# Redesigning a minibinder for pyridoxine/pyridoxamine 5'-phosphate oxidase

The target is bacterial pyridoxine/pyridoxamine 5'-phosphate oxidase: MSDLSDIRREYTKGGLRRKDLPDNPMALFETWMTQAKEANLSDPTAMCVATVDENGQPFQRIVLLKRFDDTGFVFFTNLESRKAKQIAINKQISLLFPWHPLERQVAVLGEAEPLSMMEVAKYFISRPKDSQIAAWVSKQSSKITARQALEGKFNEMKAKFAQGEVPIPKFWGGFLVRPKSIEFWQGGEHRLHDRFIYTKAASEWQIDRLAP

The starting binder has 68 residues: SDEAFFEMLDTPAGIAFVEQMEAALEEAGKNEDLFYDLLNKIVQKYEDKIMDDHLGMLAFLGMYMFHQ

Computed backbone of the complex, before any changes:
Amino acid sequence: MSDLSDIRREYTKGGLRRKDLPDNPMALFETWMTQAKEANLSDPTAMCVATVDENGQPFQRIVLLKRFDDTGFVFFTNLESRKAKQIAINKQISLLFPWHPLERQVAVLGEAEPLSMMEVAKYFISRPKDSQIAAWVSKQSSKITARQALEGKFNEMKAKFAQGEVPIPKFWGGFLVRPKSIEFWQGGEHRLHDRFIYTKAASEWQIDRLAP
Amino acid sequence: SDEAFFEMLDTPAGIAFVEQMEAALEEAGKNEDLFYDLLNKIVQKYEDKIMDDHLGMLAFLGMYMFHQ
Repeated sequence: MSDLSDIRREYTKGGLRRKDLPDNPMALFETWMTQAKEANLSDPTAMCVATVDENGQPFQRIVLLKRFDDTGFVFFTNLESRKAKQIAINKQISLLFPWHPLERQVAVLGEAEPLSMMEVAKYFISRPKDSQIAAWVSKQSSKITARQALEGKFNEMKAKFAQGEVPIPKFWGGFLVRPKSIEFWQGGEHRLHDRFIYTKAASEWQIDRLAP
Repeated sequence: SDEAFFEMLDTPAGIAFVEQMEAALEEAGKNEDLFYDLLNKIVQKYEDKIMDDHLGMLAFLGMYMFHQ
């Protein structure tokens, strides 16, 4: 088993070459996310989310990416938060994944659109039945602490939510970020960094190399 | 993960959130609009101290407890 230094070095040593790029940037993002997890980066799903107010002033904060696929990137938040209020006024959004230990960055420019309540609900039940539900049932016959009671209610809620029986708070929601461009940045041992940008044109992606 | 959520509940911020949520349940009684309002304010108060994923789980738990 290689240590983390060997794994991280392996992923950085080849650079980023045009001939190796997939046509779909989400495939490259998936590869890089998998490699970030394999390299044991502390928070690979953590991303800086930039939004703008009505005057064009940018604001930023760290948000966890919850899901991504060919349609884009999903995160959840309080719809009454400053970020969500700003998105309601200006849907333009930027995401930055700072995968520093791999000398990588991914920058996404796109537009945020709200998820429906059903879509938000699907995230919460995406991890269905596990041993936690069975453990909760076995604890019902013993004395419980106030803390164990809270854990029990949480597990009961998850089981009932999977059956469609739990209301979702109206102020909680999510956003799908539909990318317009995705830039991949790769540093390396013996060279300046490699930068490639995918730009969406109609239904396809155009790939361009950027100057370092 | 559920384990990370339960660990968050043991932090000072998690403990404080739950105490305020339980107080909101008592204050609101059967008034759902009031409870939504109180719960949302608690969520906003902890946006910088509890990650959004765990805040969402807490908000859903609060709504579940309200409807019991």

The site on the target combines a hydrophobic surface, including Phe124, Phe154, Met157, Phe161, Phe171 and Trp172, with polar residues such as Thr77 and Asn78 and the positive charges of Lys66, Lys83, Arg147 and Lys170. The binder meets it mainly with helices 1, 3 and 4.

Every structure and effect reported here is a computed prediction, not a measurement. Each variant is compared with the reference, the best design so far, beginning with the starting binder.

## Phe5→Tyr and Tyr36→Lys

In the prediction, this variant looks like a worse binder than the reference. Binder Phe5 originally rests against target Phe154, and binder Tyr36 against target Lys170. A lysine at 36 might repel Lys170, but the variant has no reliable modelled position, and either substitution could be responsible.

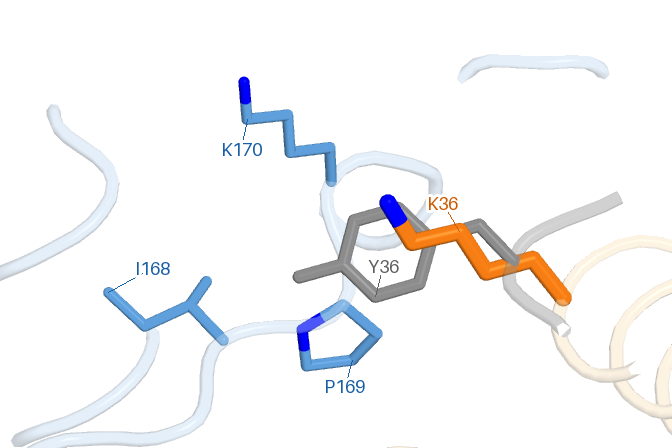
Tyr36→Lys beside target Pro169 and Lys170, with the old side chain gray, the new one orange and target residues blue. Dashes in these pictures mark polar contacts in a single prediction; the text counts only contacts that most of the models share.

## Leu39→Glu and Tyr64→Glu

With these two glutamates, the predicted bond with the target is weaker than in the reference. Binder Leu39 normally touches target Phe171, while binder Tyr64 lies against target Met157, Lys160 and Val166 and hydrogen-bonds to Glu156. The new contacts are uncertain, but negative charges probably suit neither the greasy surfaces nor Glu156.

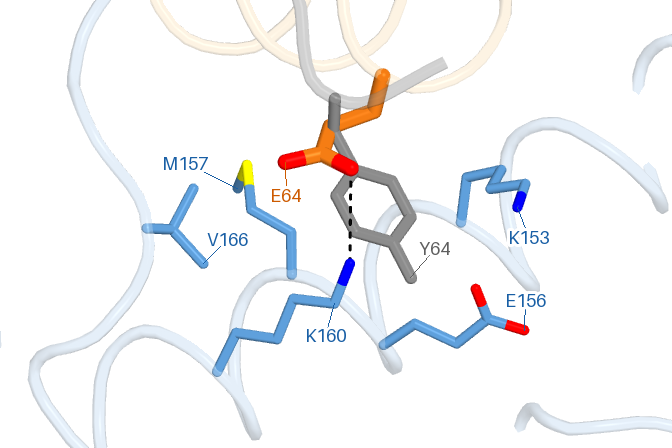
Tyr64→Glu with target Glu156, Met157 and Lys160.

## Asp2→Asn, Leu9→Lys, Asn40→Glu and Tyr64→Arg

Relative to the reference, these substitutions are predicted to make a poorer binder, whose placement is unclear. Binder position 2 loses the charge that pairs with target Lys158, and position 9 gains a positive charge beside target Arg147. Either could hurt, as could losing the binder's ring at 64.

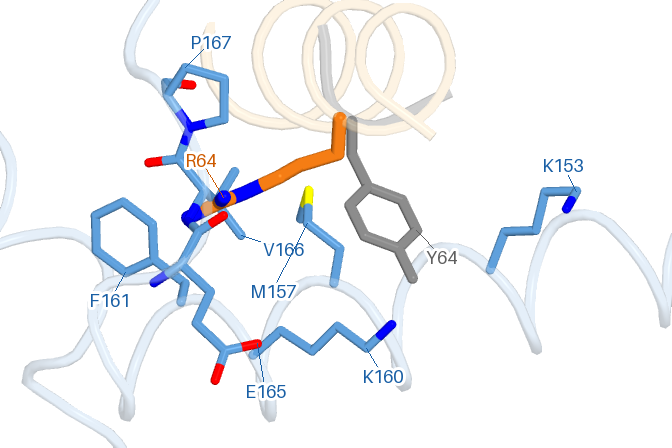
Tyr64→Arg overlaid on the reference pose, near target Met157, Lys160 and Val166.

## Phe6→Asn, Asp52→Gln, Gly56→Val and Gln68→His

Built from the reference, this variant is the weaker predicted binder. It gives up binder Phe6's ring against target Glu151 and Phe154, and binder Asp52's salt bridge to target Lys83. Binder Gly56 and Gln68 only graze the target beforehand. Without a dependable structure, the cause stays open.

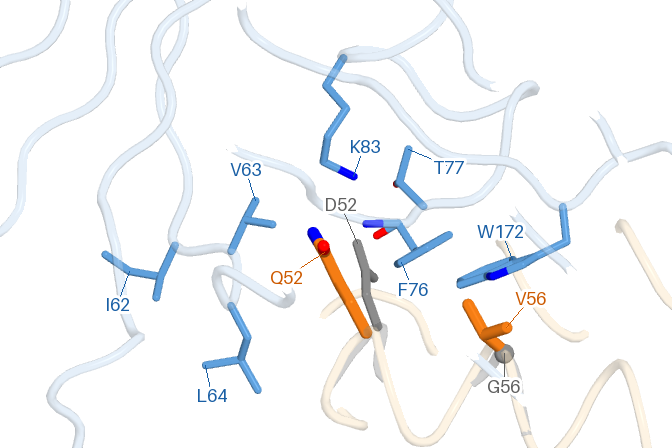
Asp52→Gln and Gly56→Val overlaid on the reference pose, with target Thr77, Lys83 and Trp172.

## Asn40→Val and Asp52→Arg

This pair looks worse for predicted binding than the reference. Valine cannot reproduce binder Asn40's hydrogen bond to target Asn78, and arginine reverses the charge facing target Lys83. Both are plausible costs, though the new arrangement is unresolved.

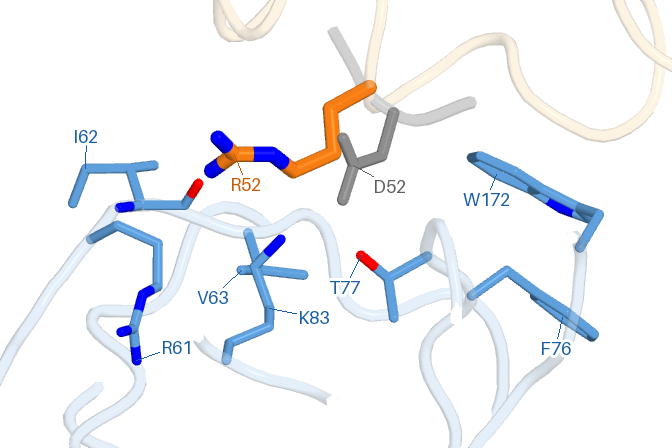
Asp52→Arg overlaid on the reference pose, with target Thr77, Lys83 and Trp172.

## Glu47→Tyr and Tyr64→Asn

Here the computed bond with the target is weaker than in the reference. Binder Glu47, in a loop, only brushes target Asn78 and Ser81, whereas binder Tyr64 is well engaged. Asparagine may be too small to span target Met157 and Val166, but no trustworthy pose confirms this.

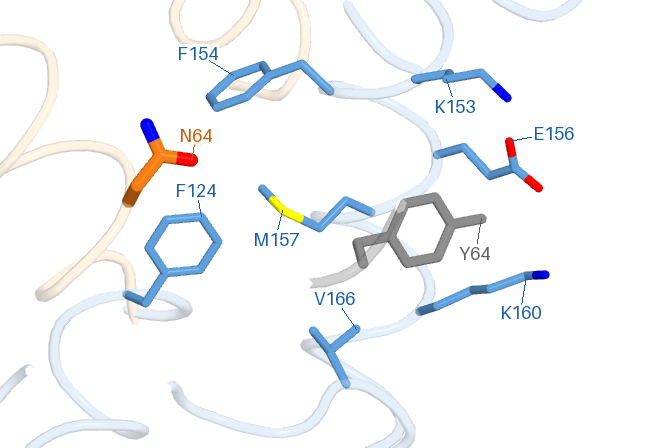
Tyr64→Asn overlaid on the reference pose, near target Glu156, Met157 and Val166.

## Asp10→Gly, Asp52→Ile, Leu61→Tyr and Tyr64→Trp

Together, these changes make a poorer predicted binder than the reference. Removing both aspartates forfeits salt bridges to target Arg147 and Lys83. The bulkier residues at binder positions 61 and 64 may also crowd target Met157, which both originals touch, although their placement is uncertain.

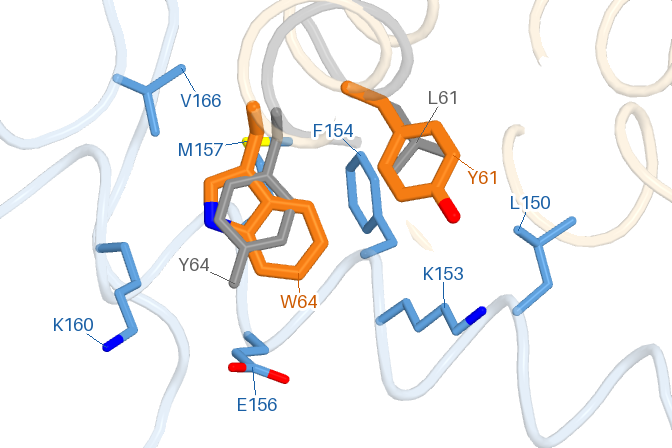
Tyr64→Trp and Leu61→Tyr with target Lys153, Phe154 and Met157.

## Asp52→Pro, Gly56→Ala, Phe60→Leu and Met63→Gln

This variant, altered entirely in helix 4, is expected to bind more weakly than the reference. Proline removes the binder side chain that engages target Thr77 and Lys83, leucine shrinks the one against target Met157 and Phe161, and glutamine brings polarity beside target Pro169. No reliable pose emerges to separate these effects.

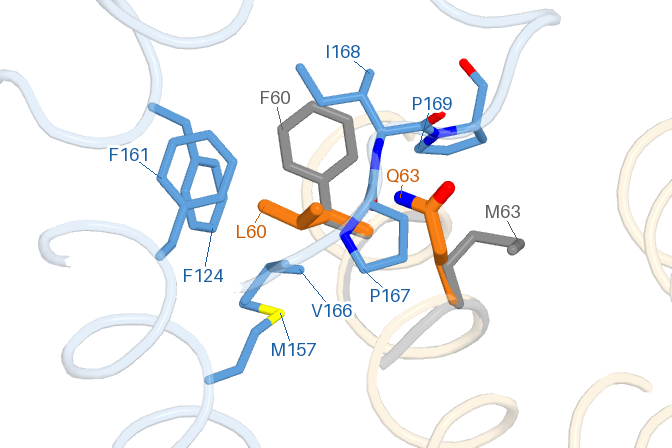
Phe60→Leu and Met63→Gln overlaid on the reference pose, with target Met157, Phe161 and Pro169.

## Tyr36→Gln, Tyr46→His, Met51→Ser and Phe60→Thr

As modelled, this variant looks like neither a better nor a worse binder than the reference, which stays in place. Binder Gln36 adds a hydrogen bond to the backbone of target Lys170. Binder Thr60 keeps target Met157 and Phe161 but loses Phe124, Ile168, Pro169 and Trp172. Binder Ser51 scarcely reaches target Leu64, where methionine rested, and position 46 makes no lasting contact either way. Gains and losses may cancel.

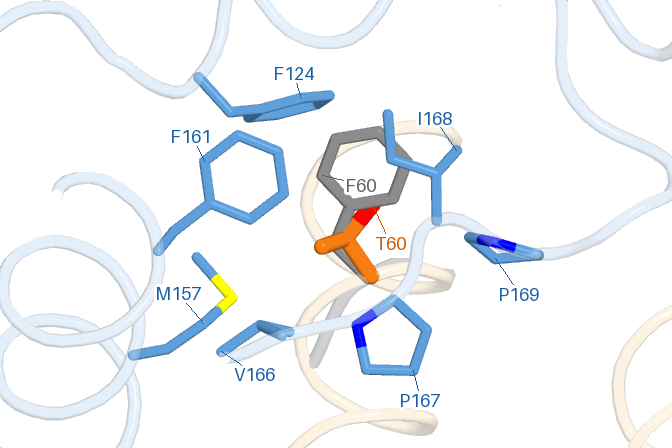
Phe60→Thr with target Phe124, Met157 and Phe161.

## Tyr36→Gln

With Tyr36→Gln alone, the predicted bond with the target is far stronger than in the reference. Like tyrosine, this helix 3 glutamine lies against target Lys170, but its amide also hydrogen-bonds to that residue's backbone. Along the same helix, binder Asp33 gains a salt bridge to target Lys170, and binder Gln44 a hydrogen bond to target Glu80.

The slimmer side chain may let the helix seat better. The result also suggests that the previous variant's other substitutions were collectively costly. This design becomes the reference.

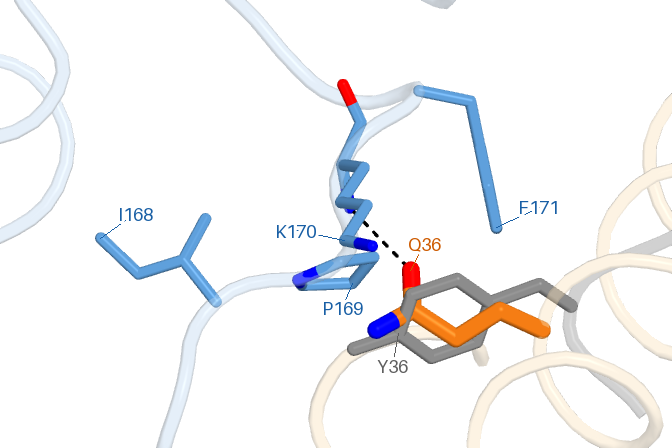
Tyr36→Gln with target Pro169, Lys170 and Phe171.

## Met57→Gln and Phe60→Leu

Relative to the new reference, this pair makes a better predicted binder, and both substitutions carry forward. Binder Gln57 keeps target Phe154 and trades Phe124 for Ile125. Binder Leu60 retains target Phe124, Ile125, Met157 and Phe161 and adds Val166, while releasing Ile168, Pro169 and Trp172. The contacts do not clearly explain the gain, but an aromatic ring at 60 appears dispensable.

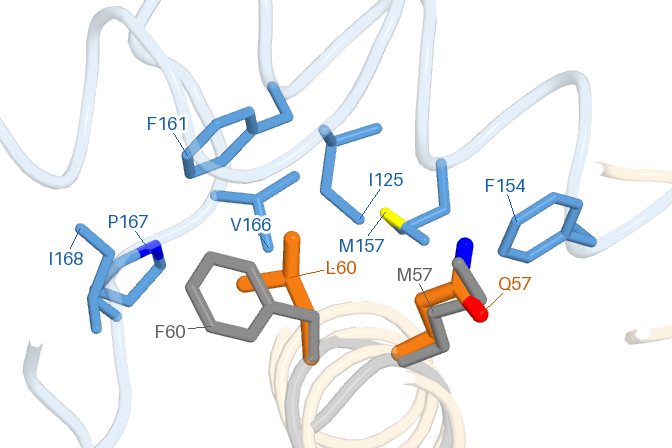
Phe60→Leu and Met57→Gln with target Ile125, Phe154, Met157 and Phe161.

## Gln44→Arg and Gly56→Glu

Built on that reference, this variant is the weaker predicted binder and is set aside. Where glycine made only glancing contact, binder Glu56 presses against target Phe124 and Trp172 and hydrogen-bonds to the latter. Binder Arg44 replaces a hydrogen bond to target Glu80 with a salt bridge, but approaches the target's positive Lys85.

That repulsion, or Glu56's lack of a salt bridge, may outweigh the gains. Binder Gln57 and Leu60 also lose target Ile125, and Leu60 loses Phe124.

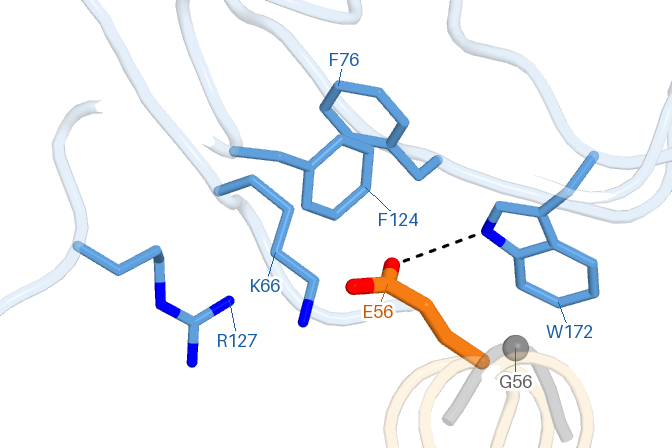
Gly56→Glu with target Lys66, Phe124, Arg127 and Trp172.

## Glu3→Gln, Asn40→Glu, Asp52→Asn and Gly56→Glu

This variant looks like a better binder than the reference in the prediction, and all four substitutions are kept. Binder Glu56 again meets target Phe124 and Trp172, now adding salt bridges to Lys66 and Arg127. Binder Asn52 gives up the salt bridge to target Lys83, but keeps Thr77, touches Val63 and Trp172, and hydrogen-bonds to the backbone of Phe76. Binder Glu40 preserves contacts with target Asn78 and Phe171, while position 3 stays off the interface.

Binder positions 52 and 56 are one helical turn apart, so neutralizing the first may help accommodate a charge at the second. No variant isolates that effect.

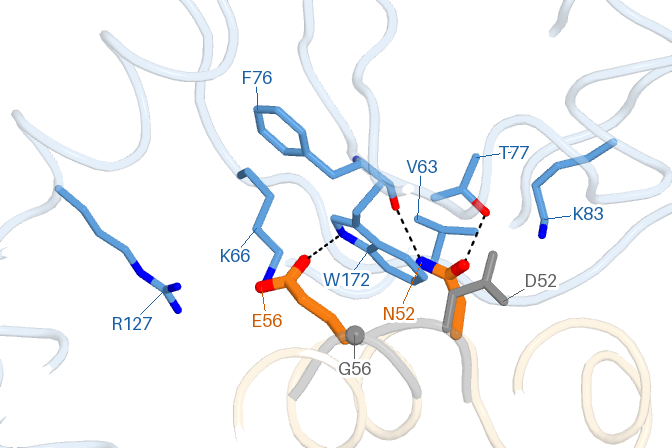
Asp52→Asn and Gly56→Glu with target Lys66, Phe76, Thr77, Arg127 and Trp172.

## Leu60→Val and Leu61→Phe

In this variant, the modelled bond with the target is far weaker than in the reference. Binder Val60 leaves target Met157 and Phe161 for Phe124 and Pro169. Binder Phe61 adds target Leu150 and Phe154 to leucine's contacts, yet binder Leu9 and Gln36 lose their packing against target Arg147 and Pro169, respectively. Valine's short reach and lower helix preference may matter, or the new ring may shift the binder.

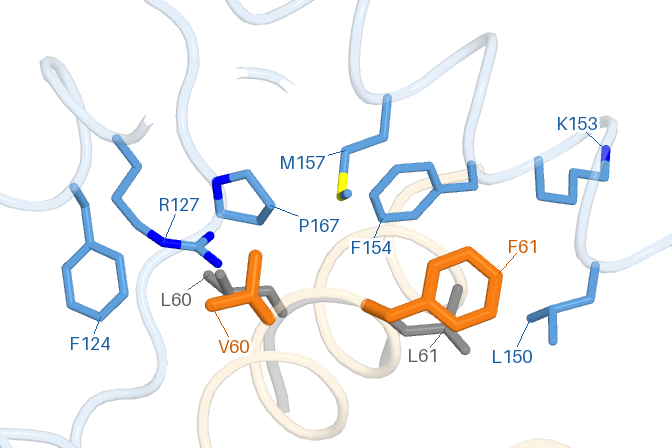
Leu60→Val and Leu61→Phe with target Phe124, Leu150, Phe154 and Met157.

## Leu39→His and Asn52→Trp

Against the reference, these substitutions make a far poorer predicted binder, with no settled position on the target. Histidine puts a polar ring where binder Leu39 meets target Phe171. Tryptophan is probably too large for binder Asn52's niche beside target Phe76 and Thr77, and unlikely to reproduce its hydrogen bonds.

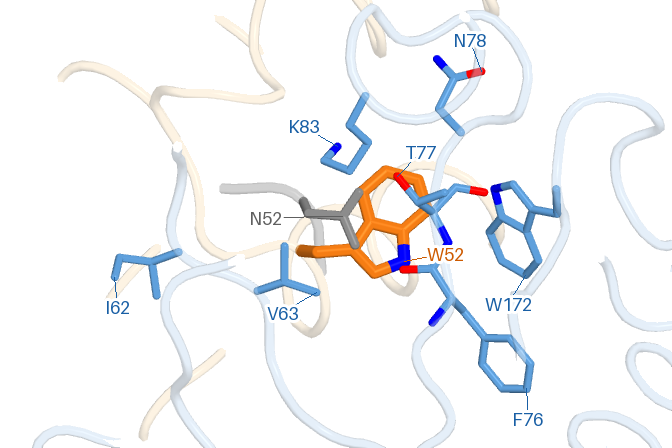
Asn52→Trp with target Val63, Phe76, Thr77 and Trp172.

## Asn52→Asp and Glu56→Leu

Made from the same reference, this variant is by far the weaker predicted binder. Binder Asp52 recovers the salt bridge to target Lys83 but loses Val63, Trp172 and the Phe76 backbone. Binder Leu56 nestles against target Phe76, Phe124 and Trp172, yet cannot pair with Lys66 or Arg127 or hydrogen-bond to Trp172. Hydrophobic packing and the restored bridge seem a poor exchange for that polar network.

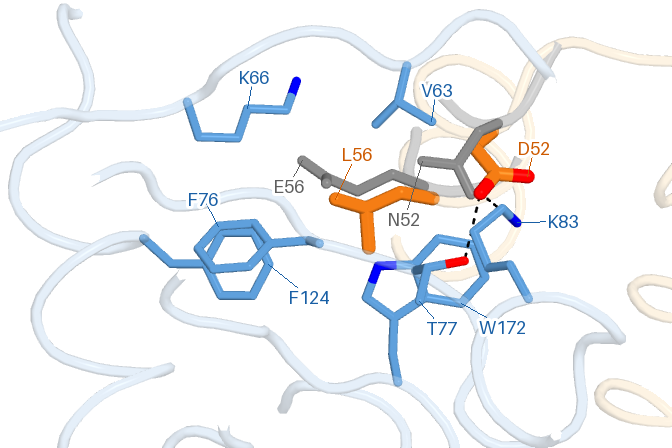
Asn52→Asp and Glu56→Leu with target Lys66, Phe76, Lys83 and Trp172.

## Asp10→Tyr and Leu55→Trp

This variant looks like a much worse binder than the reference in the prediction. Tyrosine removes binder Asp10's salt bridge to target Arg147, and tryptophan may be too bulky where binder Leu55 touches target Trp172. The new geometry is too uncertain to say which matters more.

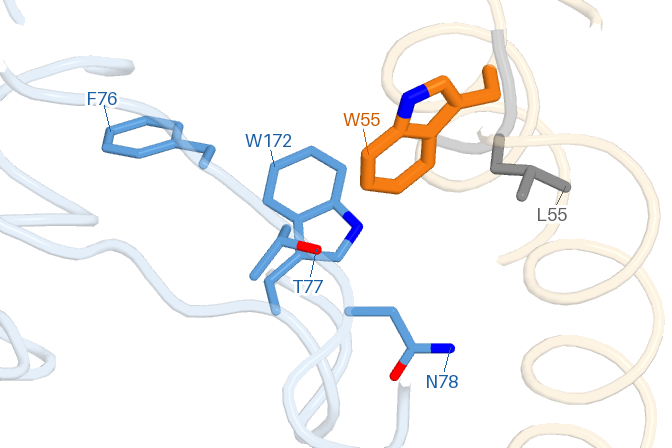
Leu55→Trp with target Phe76, Thr77, Asn78 and Trp172.

## What this target wants from a binder

The best design carries Glu3→Gln, Tyr36→Gln, Asn40→Glu, Asp52→Asn, Gly56→Glu, Met57→Gln and Phe60→Leu, and is predicted to bind far better than the start.

Its sequence is: SDQAFFEMLDTPAGIAFVEQMEAALEEAGKNEDLFQDLLEKIVQKYEDKIMNDHLEQLALLGMYMFHQ

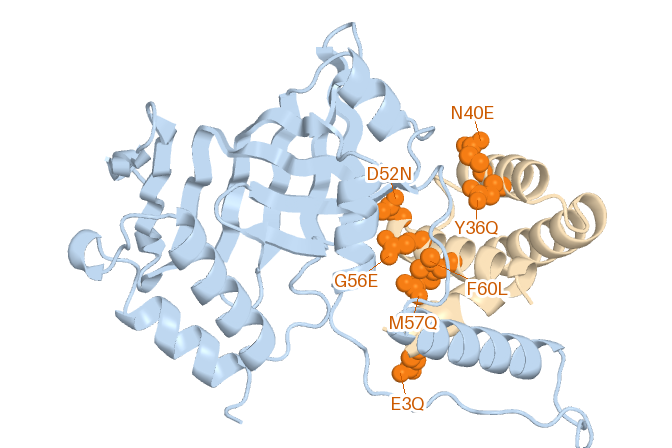
The final complex, with the target pale blue, the binder pale orange and side chains that differ from the start as orange spheres.

On binder helix 3, the predictions favor glutamine at 36, reaching the backbone of target Lys170. This is the only benefit shown by a lone substitution. On helix 4, they favor a neutral amide at 52 together with glutamate at 56, which can pair with target Lys66 and Arg127. Gln57 with Leu60 also does well, keeping contact with target Phe154, Met157 and Phe161.

Evidence for the rest comes from combined changes. It favors keeping the binder's Phe6 and Tyr64 rings, an acid at 10 for target Arg147, and leucines at 39, 55 and 61 against target Phe171, Trp172 and Met157. The predictions argue against adding positive charge near the target's lysines and arginines, making binder position 39 polar, or placing large aromatics at 52, 55 or 61.